# Editing a minibinder against a response regulatory domain

The target is a response regulatory domain-containing protein. Its binding site combines a largely hydrophobic helical surface with neighbouring strands, loops and charged residues.

Target sequence: MSSKPADILLVEDDDNDVFLIQRAFKRLDLPHSLQVVTNGEEAINYLDRKAPYDNLKFHPIPTLILLDLKLPRKSGLEVLAWIRQQSRLKRLLVVVLTASRETPDINKAYDRGANSYLVKPVNFHDFLEMIRTLDLYWLMFNEKPLV

Starting binder, 81 residues: MSKKFKKFVKKVAKAFGVDEEELADKLLPVLNAPKGGKFHVAEILKALAKDLKKRAGDDKEAQAAIKAIEKFAKEQEKKEQ

Co-folded model of the target and the binder:
Amino acid sequence: MSSKPADILLVEDDDNDVFLIQRAFKRLDLPHSLQVVTNGEEAINYLDRKAPYDNLKFHPIPTLILLDLKLPRKSGLEVLAWIRQQSRLKRLLVVVLTASRETPDINKAYDRGANSYLVKPVNFHDFLEMIRTLDLYWLMFNEKPLV
Amino acid sequence: MSKKFKKFVKKVAKAFGVDEEELADKLLPVLNAPKGGKFHVAEILKALAKDLKKRAGDDKEAQAAIKAIEKFAKEQEKKEQ
Repeated sequence: MSSKPADILLVEDDDNDVFLIQRAFKRLDLPHSLQVVTNGEEAINYLDRKAPYDNLKFHPIPTLILLDLKLPRKSGLEVLAWIRQQSRLKRLLVVVLTASRETPDINKAYDRGANSYLVKPVNFHDFLEMIRTLDLYWLMFNEKPLV
Repeated sequence: MSKKFKKFVKKVAKAFGVDEEELADKLLPVLNAPKGGKFHVAEILKALAKDLKKRAGDDKEAQAAIKAIEKFAKEQEKKEQ
């Protein structure tokens, strides 16, 4: 027992991908909380603390966001741009996790301030390895104490 | 595990105040994972190093550890090629 659990927000509208990520967290016995919202508008409402996301006990402020680009209502690129305009949210780690391998999408994500761009794996073993690698990120970044 | 890996883990763990054993335990499976073009360990390590630079300030030990992470990511990138 050496590091604090992270609070992670997954922004993903595909139930299968949510399930695979949740399964990977369980398989690795990760202590992190994983909150899920299913569209870009909900992601903004969550981060902006709008009802029903206004209770920190149930909806903690995340330290890392896993963000799909293809989302209903507001796209992932719109959500990312919004996050980077919020002074209190500028420091949140945003990892884009999306099916697109297209260079223009990659460039747009980094231009908008993504910390990393990951193409969704096609099978559980690859999801597991991706989450294992991101856990290193959480260990190193989430180590800094708040108070 | 190699002597080089142990030195790397010790340097990084000390610089950032993380448990050496936990870092090794999380890192070793990543290094032993089958290669895949579908996601990139090197890219995650590069992003980690970039964000750690923002935190390190003038701490020379932290800066040296970050350079070690960057070097390690580049070596991993060659393996993922």

All structures and binding effects described here come from computation rather than measurement. Each mutant carries edits to the binder and is compared with the parent sequence, the best design so far.

## Mutant 1

With Phe39 to Tyr, does the binder still hold the target as well?

Prediction: Yes, about as well. In the parent sequence, this loop residue rests against target Pro121, Glu129 and Met130. Tyrosine keeps the aromatic ring, but its placement is uncertain. The edit is not kept.

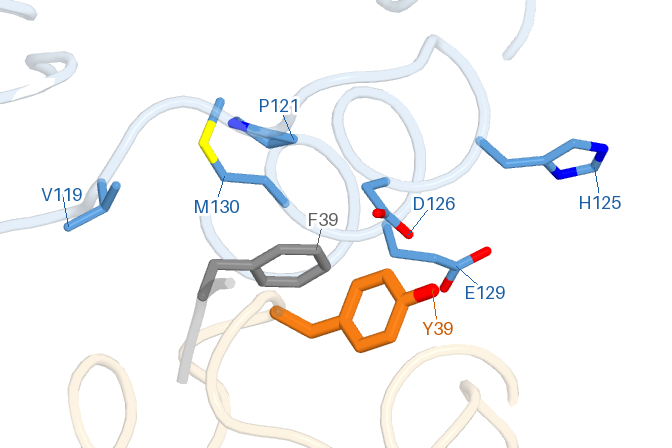
Phe39 (gray) to Tyr (orange), overlaid on the parent pose, with target residues including Pro121, Glu129 and Met130 in blue. Here and below, any dashes link polar atoms that lie close in one sampled model; some don't hold up in repeat predictions, and the text doesn't count them.

## Mutant 2

Would Lys26 to Met with Leu27 to Gln improve binding?

Prediction: No, a setback. In helix 2, Lys26 forms a salt bridge with target Asp135, and Leu27 touches target Leu136. The mutant's pose is unreliable, but losing either charge or hydrophobic contact could hurt.

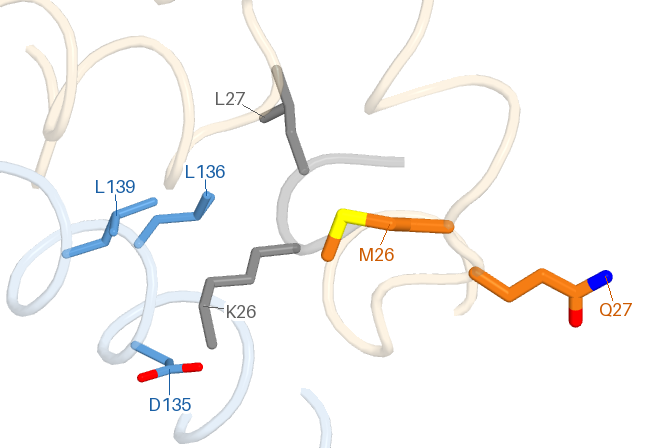
Lys26 to Met and Leu27 to Gln, overlaid on the parent pose near target Asp135, Leu136 and Leu139.

## Mutant 3

True or false: Leu23 to Thr with Lys26 to Val leaves binding about equal?

Prediction: False; the mutant binds worse. Both original residues lie against target Leu139. Shorter, beta-branched replacements may reach less well and destabilize helix 2, though their contacts are unresolved.

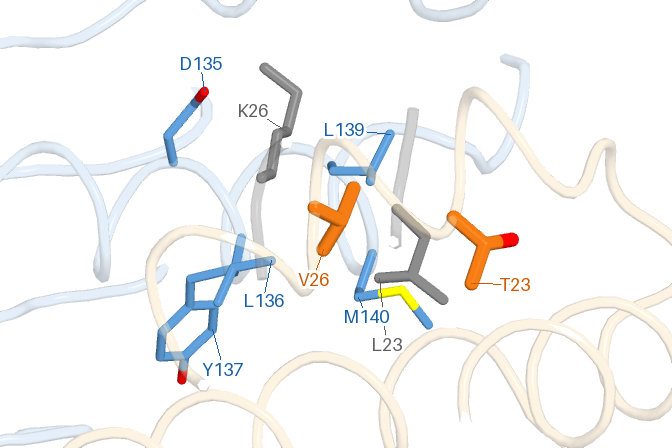
Leu23 to Thr and Lys26 to Val, overlaid on the parent pose near target Asp135 and Leu139.

## Mutant 4

What is the likely effect of Lys38 to Val with Asp51 to Val?

Prediction: Likely a loss in binding. Loop residue Lys38 touches target Val122, while Asp51 in helix 3 hydrogen-bonds to target Asn115 and Tyr137. No dependable pose emerges, but a valine side chain cannot supply those bonds.

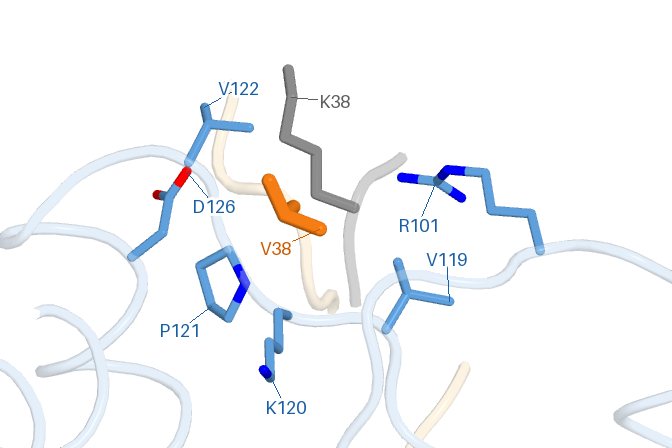
Lys38 to Val near target Arg101, Val122 and Asp126.

## Mutant 5

Gain, loss or no change from Gly17 to Ser?

Prediction: No real change. This loop position grazes target Glu143 as glycine and target Lys144 as serine, suggesting a peripheral role. The parent sequence stays.

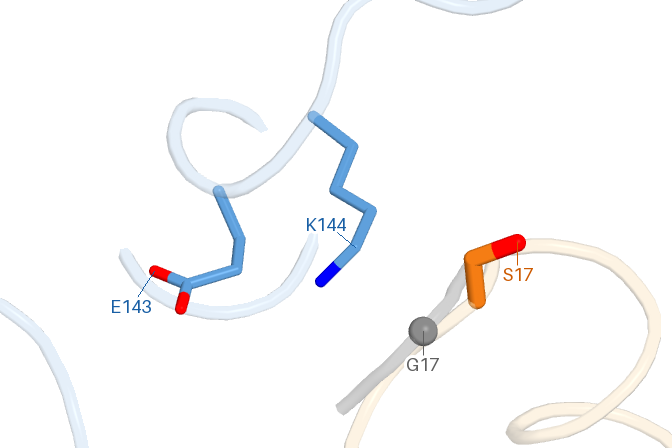
Gly17 to Ser near target Glu143 and Lys144.

## Mutant 6

How would you describe the impact of Glu22 to Tyr with Asp51 to Val?

Prediction: Negative, most likely. Glu22 in helix 2 hydrogen-bonds to target Ser2 and Ser3. The new contacts are uncertain. Sharing Asp51 to Val with mutant 4 casts suspicion on that edit without isolating it.

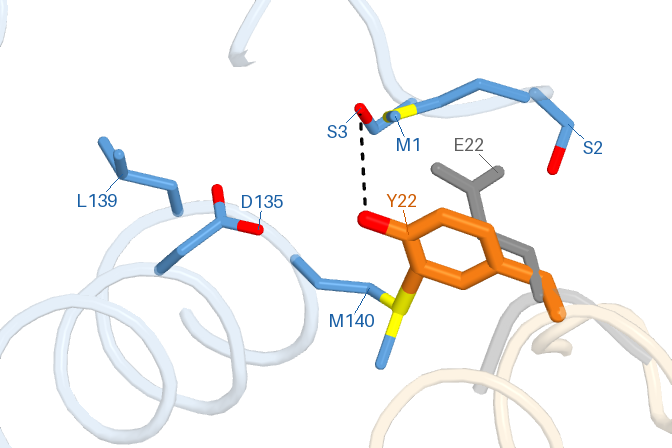
Glu22 to Tyr near target Ser2, Ser3 and Leu139.

## Mutant 7

With Lys26 to Arg and Arg55 to His, does the binder hold on as well?

Prediction: No, it holds on less well. Arg55 in helix 3 hydrogen-bonds to the target backbone at Met140 and Phe141. Histidine may fall short, or Arg26 may suit target Asp135 poorly despite keeping the charge. Neither is reliably placed.

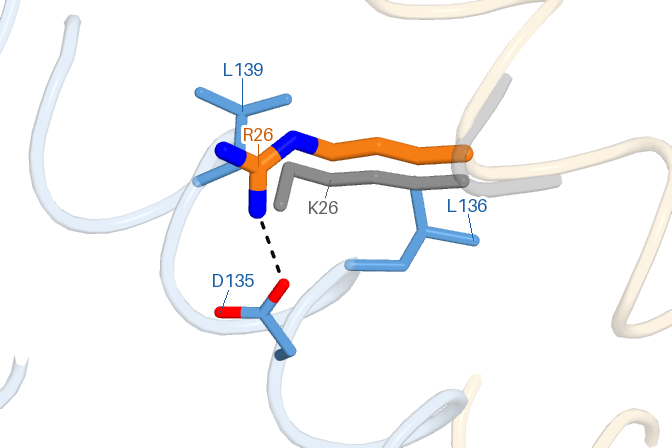
Lys26 to Arg near target Asp135, Leu136 and Leu139.

## Mutant 8

Would Pro29 to Asp with Leu48 to Met improve on the parent sequence?

Prediction: Yes, an improvement. Met48 in helix 3 keeps leucine's contacts with target Tyr137 and Met140, while Asp29 only skims target Arg132, where proline sits closely. Binder Lys35 gains a salt bridge to target Glu129. Flexible methionine may fit better, or removing proline may steady helix 2. Both edits carry forward.

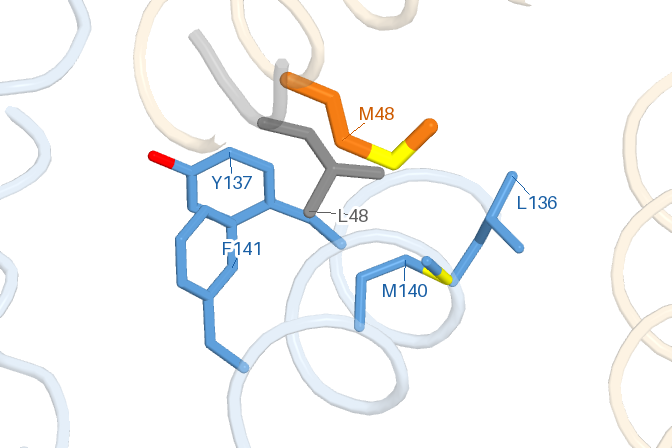
Leu48 to Met near target Tyr137, Met140 and Phe141.

## Mutant 9

True or false: Asp29 to Pro with Leu52 to Tyr leaves binding about equal?

Prediction: False; the mutant binds worse. Leu52 in helix 3 nestles against target Met140 and Phe141. Tyrosine might crowd them, or proline might strain helix 2; the modelled pose is too doubtful to tell.

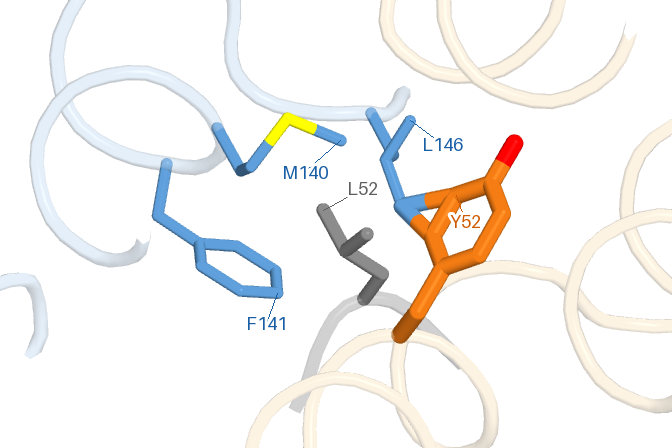
Leu52 to Tyr near target Met140, Phe141 and Leu146.

## Mutant 10

What is the likely effect of Lys35 to Met?

Prediction: Likely no real change. The loop loses its salt bridge to target Glu129, and methionine finds no lasting partner, so that bridge appears dispensable. The edit is not kept.

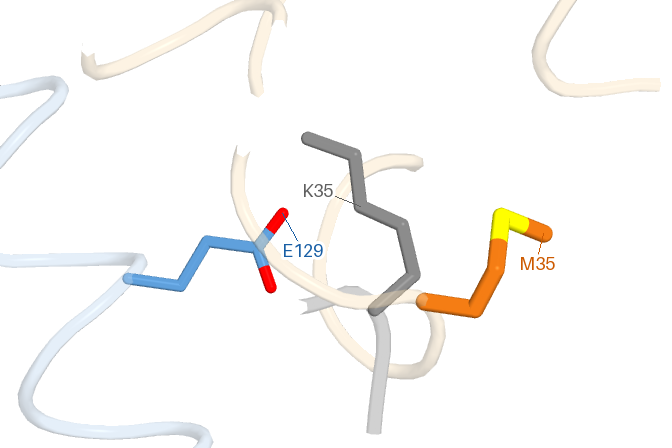
Lys35 to Met near target Glu129.

## Mutant 11

Gain, loss or no change from Glu22 to Ala with Lys26 to Ile?

Prediction: A large loss. The new arrangement is unclear, but these side chains can neither hydrogen-bond to target Ser2 and Ser3 nor pair with target Asp135, plausibly leaving helix 2 poorly anchored.

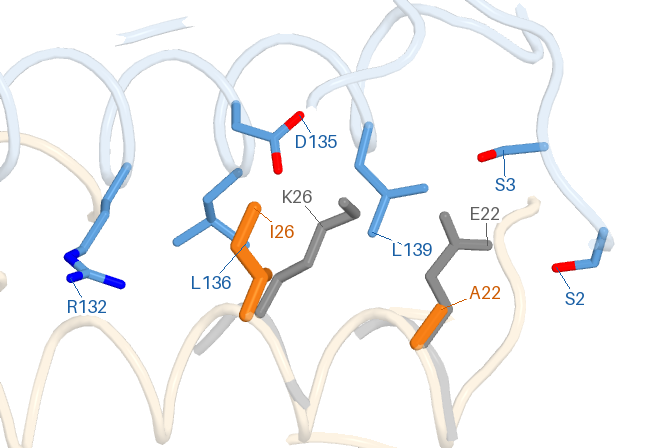
Glu22 to Ala and Lys26 to Ile, overlaid on the parent pose near target Ser2, Ser3 and Asp135.

## Mutant 12

How would you describe the impact of Glu22 to Val?

Prediction: Negligible, most likely. Valine gives up the hydrogen bonds to target Ser2 and Ser3 but still touches target Leu139. Those bonds seem optional, which hints that losing Lys26 matters more in mutant 11. The parent sequence stays.

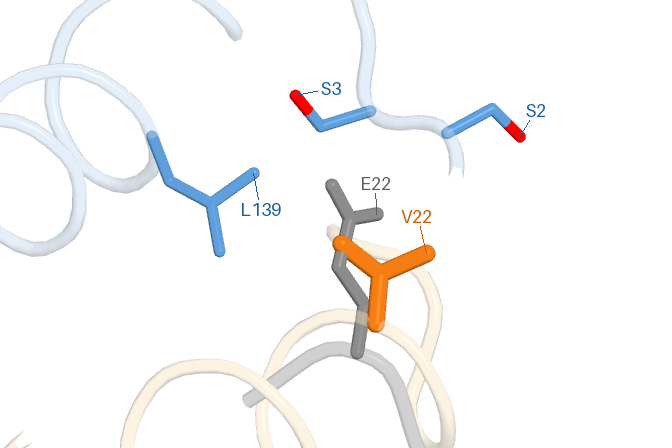
Glu22 to Val near target Ser2, Ser3 and Leu139.

## Mutant 13

With Ala47 to Asp, does the binder hold on as well as before?

Prediction: Yes, and even better. Alanine in helix 3 hardly reaches target Ser116 and Tyr137. Aspartate hydrogen-bonds to target Tyr110 and Ser116, whose hydroxyl groups suit a carboxylate, probably explaining the gain. The edit carries forward.

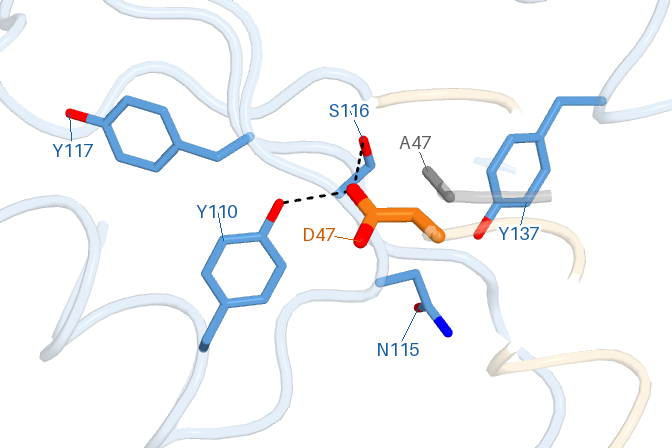
Ala47 to Asp near target Tyr110, Ser116 and Tyr137.

## Mutant 14

Would adopting Leu27 to Phe improve binding?

Prediction: No, it is a lateral change. Either side chain meets target Leu136, so the larger ring seems to add little. Leucine stays.

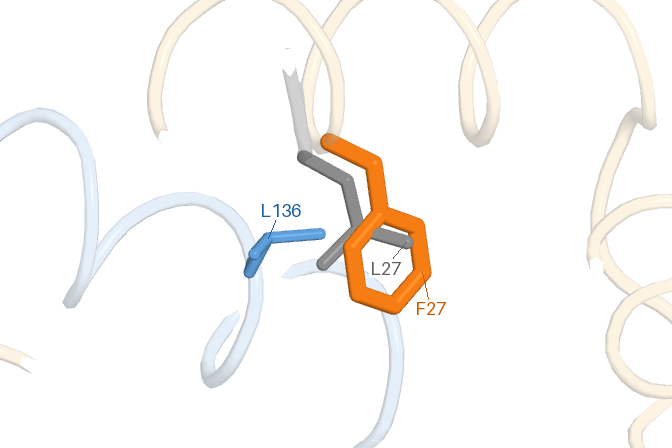
Leu27 to Phe near target Leu136.

## Mutant 15

True or false: Phe39 to Tyr with Met48 to Leu leaves binding about equal?

Prediction: False; the mutant binds worse. Phe39 lies against target Glu129, Met130 and Thr133, whereas tyrosine only brushes target Val119 and Met130. Leu48 still meets target Tyr137 and Met140 and adds Phe141. Mutant 1's neutral result hints that methionine matters, but its parent sequence differs, so either edit could be responsible.

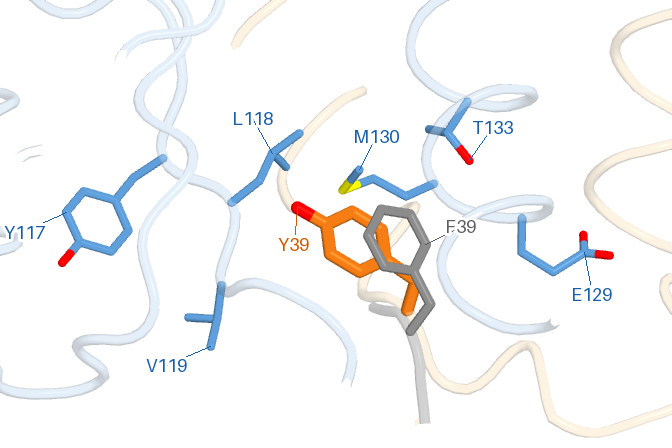
Phe39 to Tyr near target Val119, Glu129, Met130 and Thr133.

## Mutant 16

What is the likely effect of His40 to Tyr with Val41 to Leu?

Prediction: Likely a gain in binding. In helix 3, His40 has no consistent target partner, whereas Tyr40 covers target Leu118, Met130 and Thr133 and hydrogen-bonds to the backbone of target Val119. Leu41 reaches target Thr133 more fully than valine, while binder Phe39 loses its contacts. The larger side chains may together fill this surface better. Both carry forward.

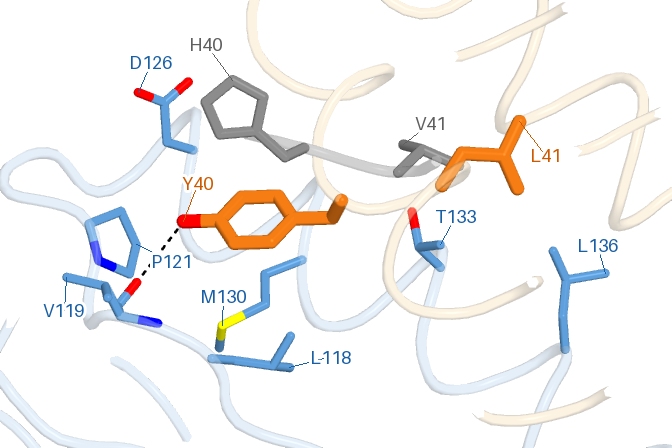
His40 to Tyr and Val41 to Leu near target Leu118, Val119, Met130 and Thr133.

## Mutant 17

Gain, loss or no change from Phe39 to Ser?

Prediction: Gain. Neither residue keeps steady contact with the target, so direct contacts do not explain it. A small polar residue may let the loop settle, consistent with a new backbone hydrogen bond between binder Lys38 and target Asp126. The edit is kept.

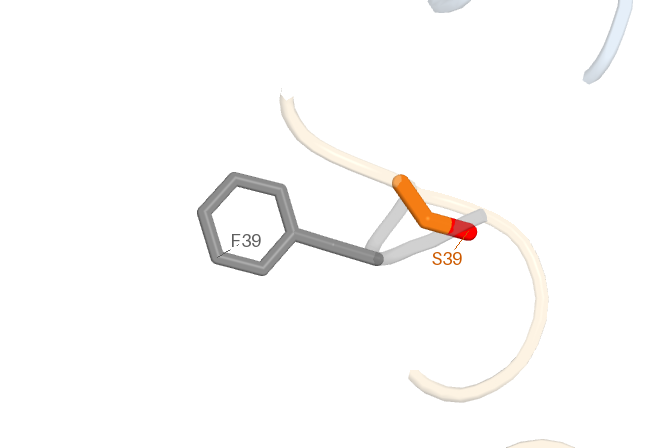
Phe39 to Ser, with no target residue close enough to draw.

## What this target wants from a binder

Mutant 17 is the best design overall, predicted to bind far better than the start. It carries Pro29 to Asp, Phe39 to Ser, His40 to Tyr, Val41 to Leu, Ala47 to Asp and Leu48 to Met.

Final sequence: MSKKFKKFVKKVAKAFGVDEEELADKLLDVLNAPKGGKSYLAEILKDMAKDLKKRAGDDKEAQAAIKAIEKFAKEQEKKEQ

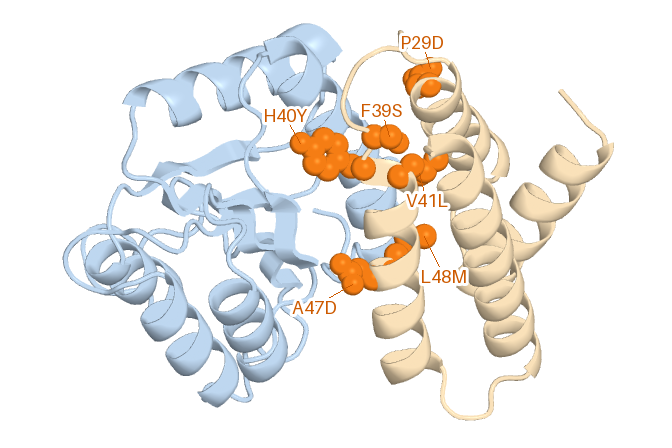
The final complex, with the target pale blue, the binder pale orange and side chains that differ from the start as orange spheres.

The predictions favor broad hydrophobic coverage. Binder Tyr40, Leu41 and Ile44 gather around target Thr133, with Met48 and Leu52 against target Phe141. Binder Val12, Phe16, Val18, Leu23, Leu27 and Val30 cover the patch formed by target Leu136, Leu139 and Met140.

They also favor matched polar partners: binder Asp47 for target Tyr110 and Ser116, binder Asp51 for target Asn115 and Tyr137, binder Lys26 for target Asp135, and binder Arg55 for target Glu143. Of these, only Asp47 is tested alone. Once Tyr40 and Leu41 are present, small polar serine is preferred to phenylalanine at binder position 39.

The predictions argue against replacing binder Lys26, Asp51 or Arg55, making positions 23 or 27 polar, enlarging Leu52, or restoring Pro29 or Leu48, though each warning rests on paired edits.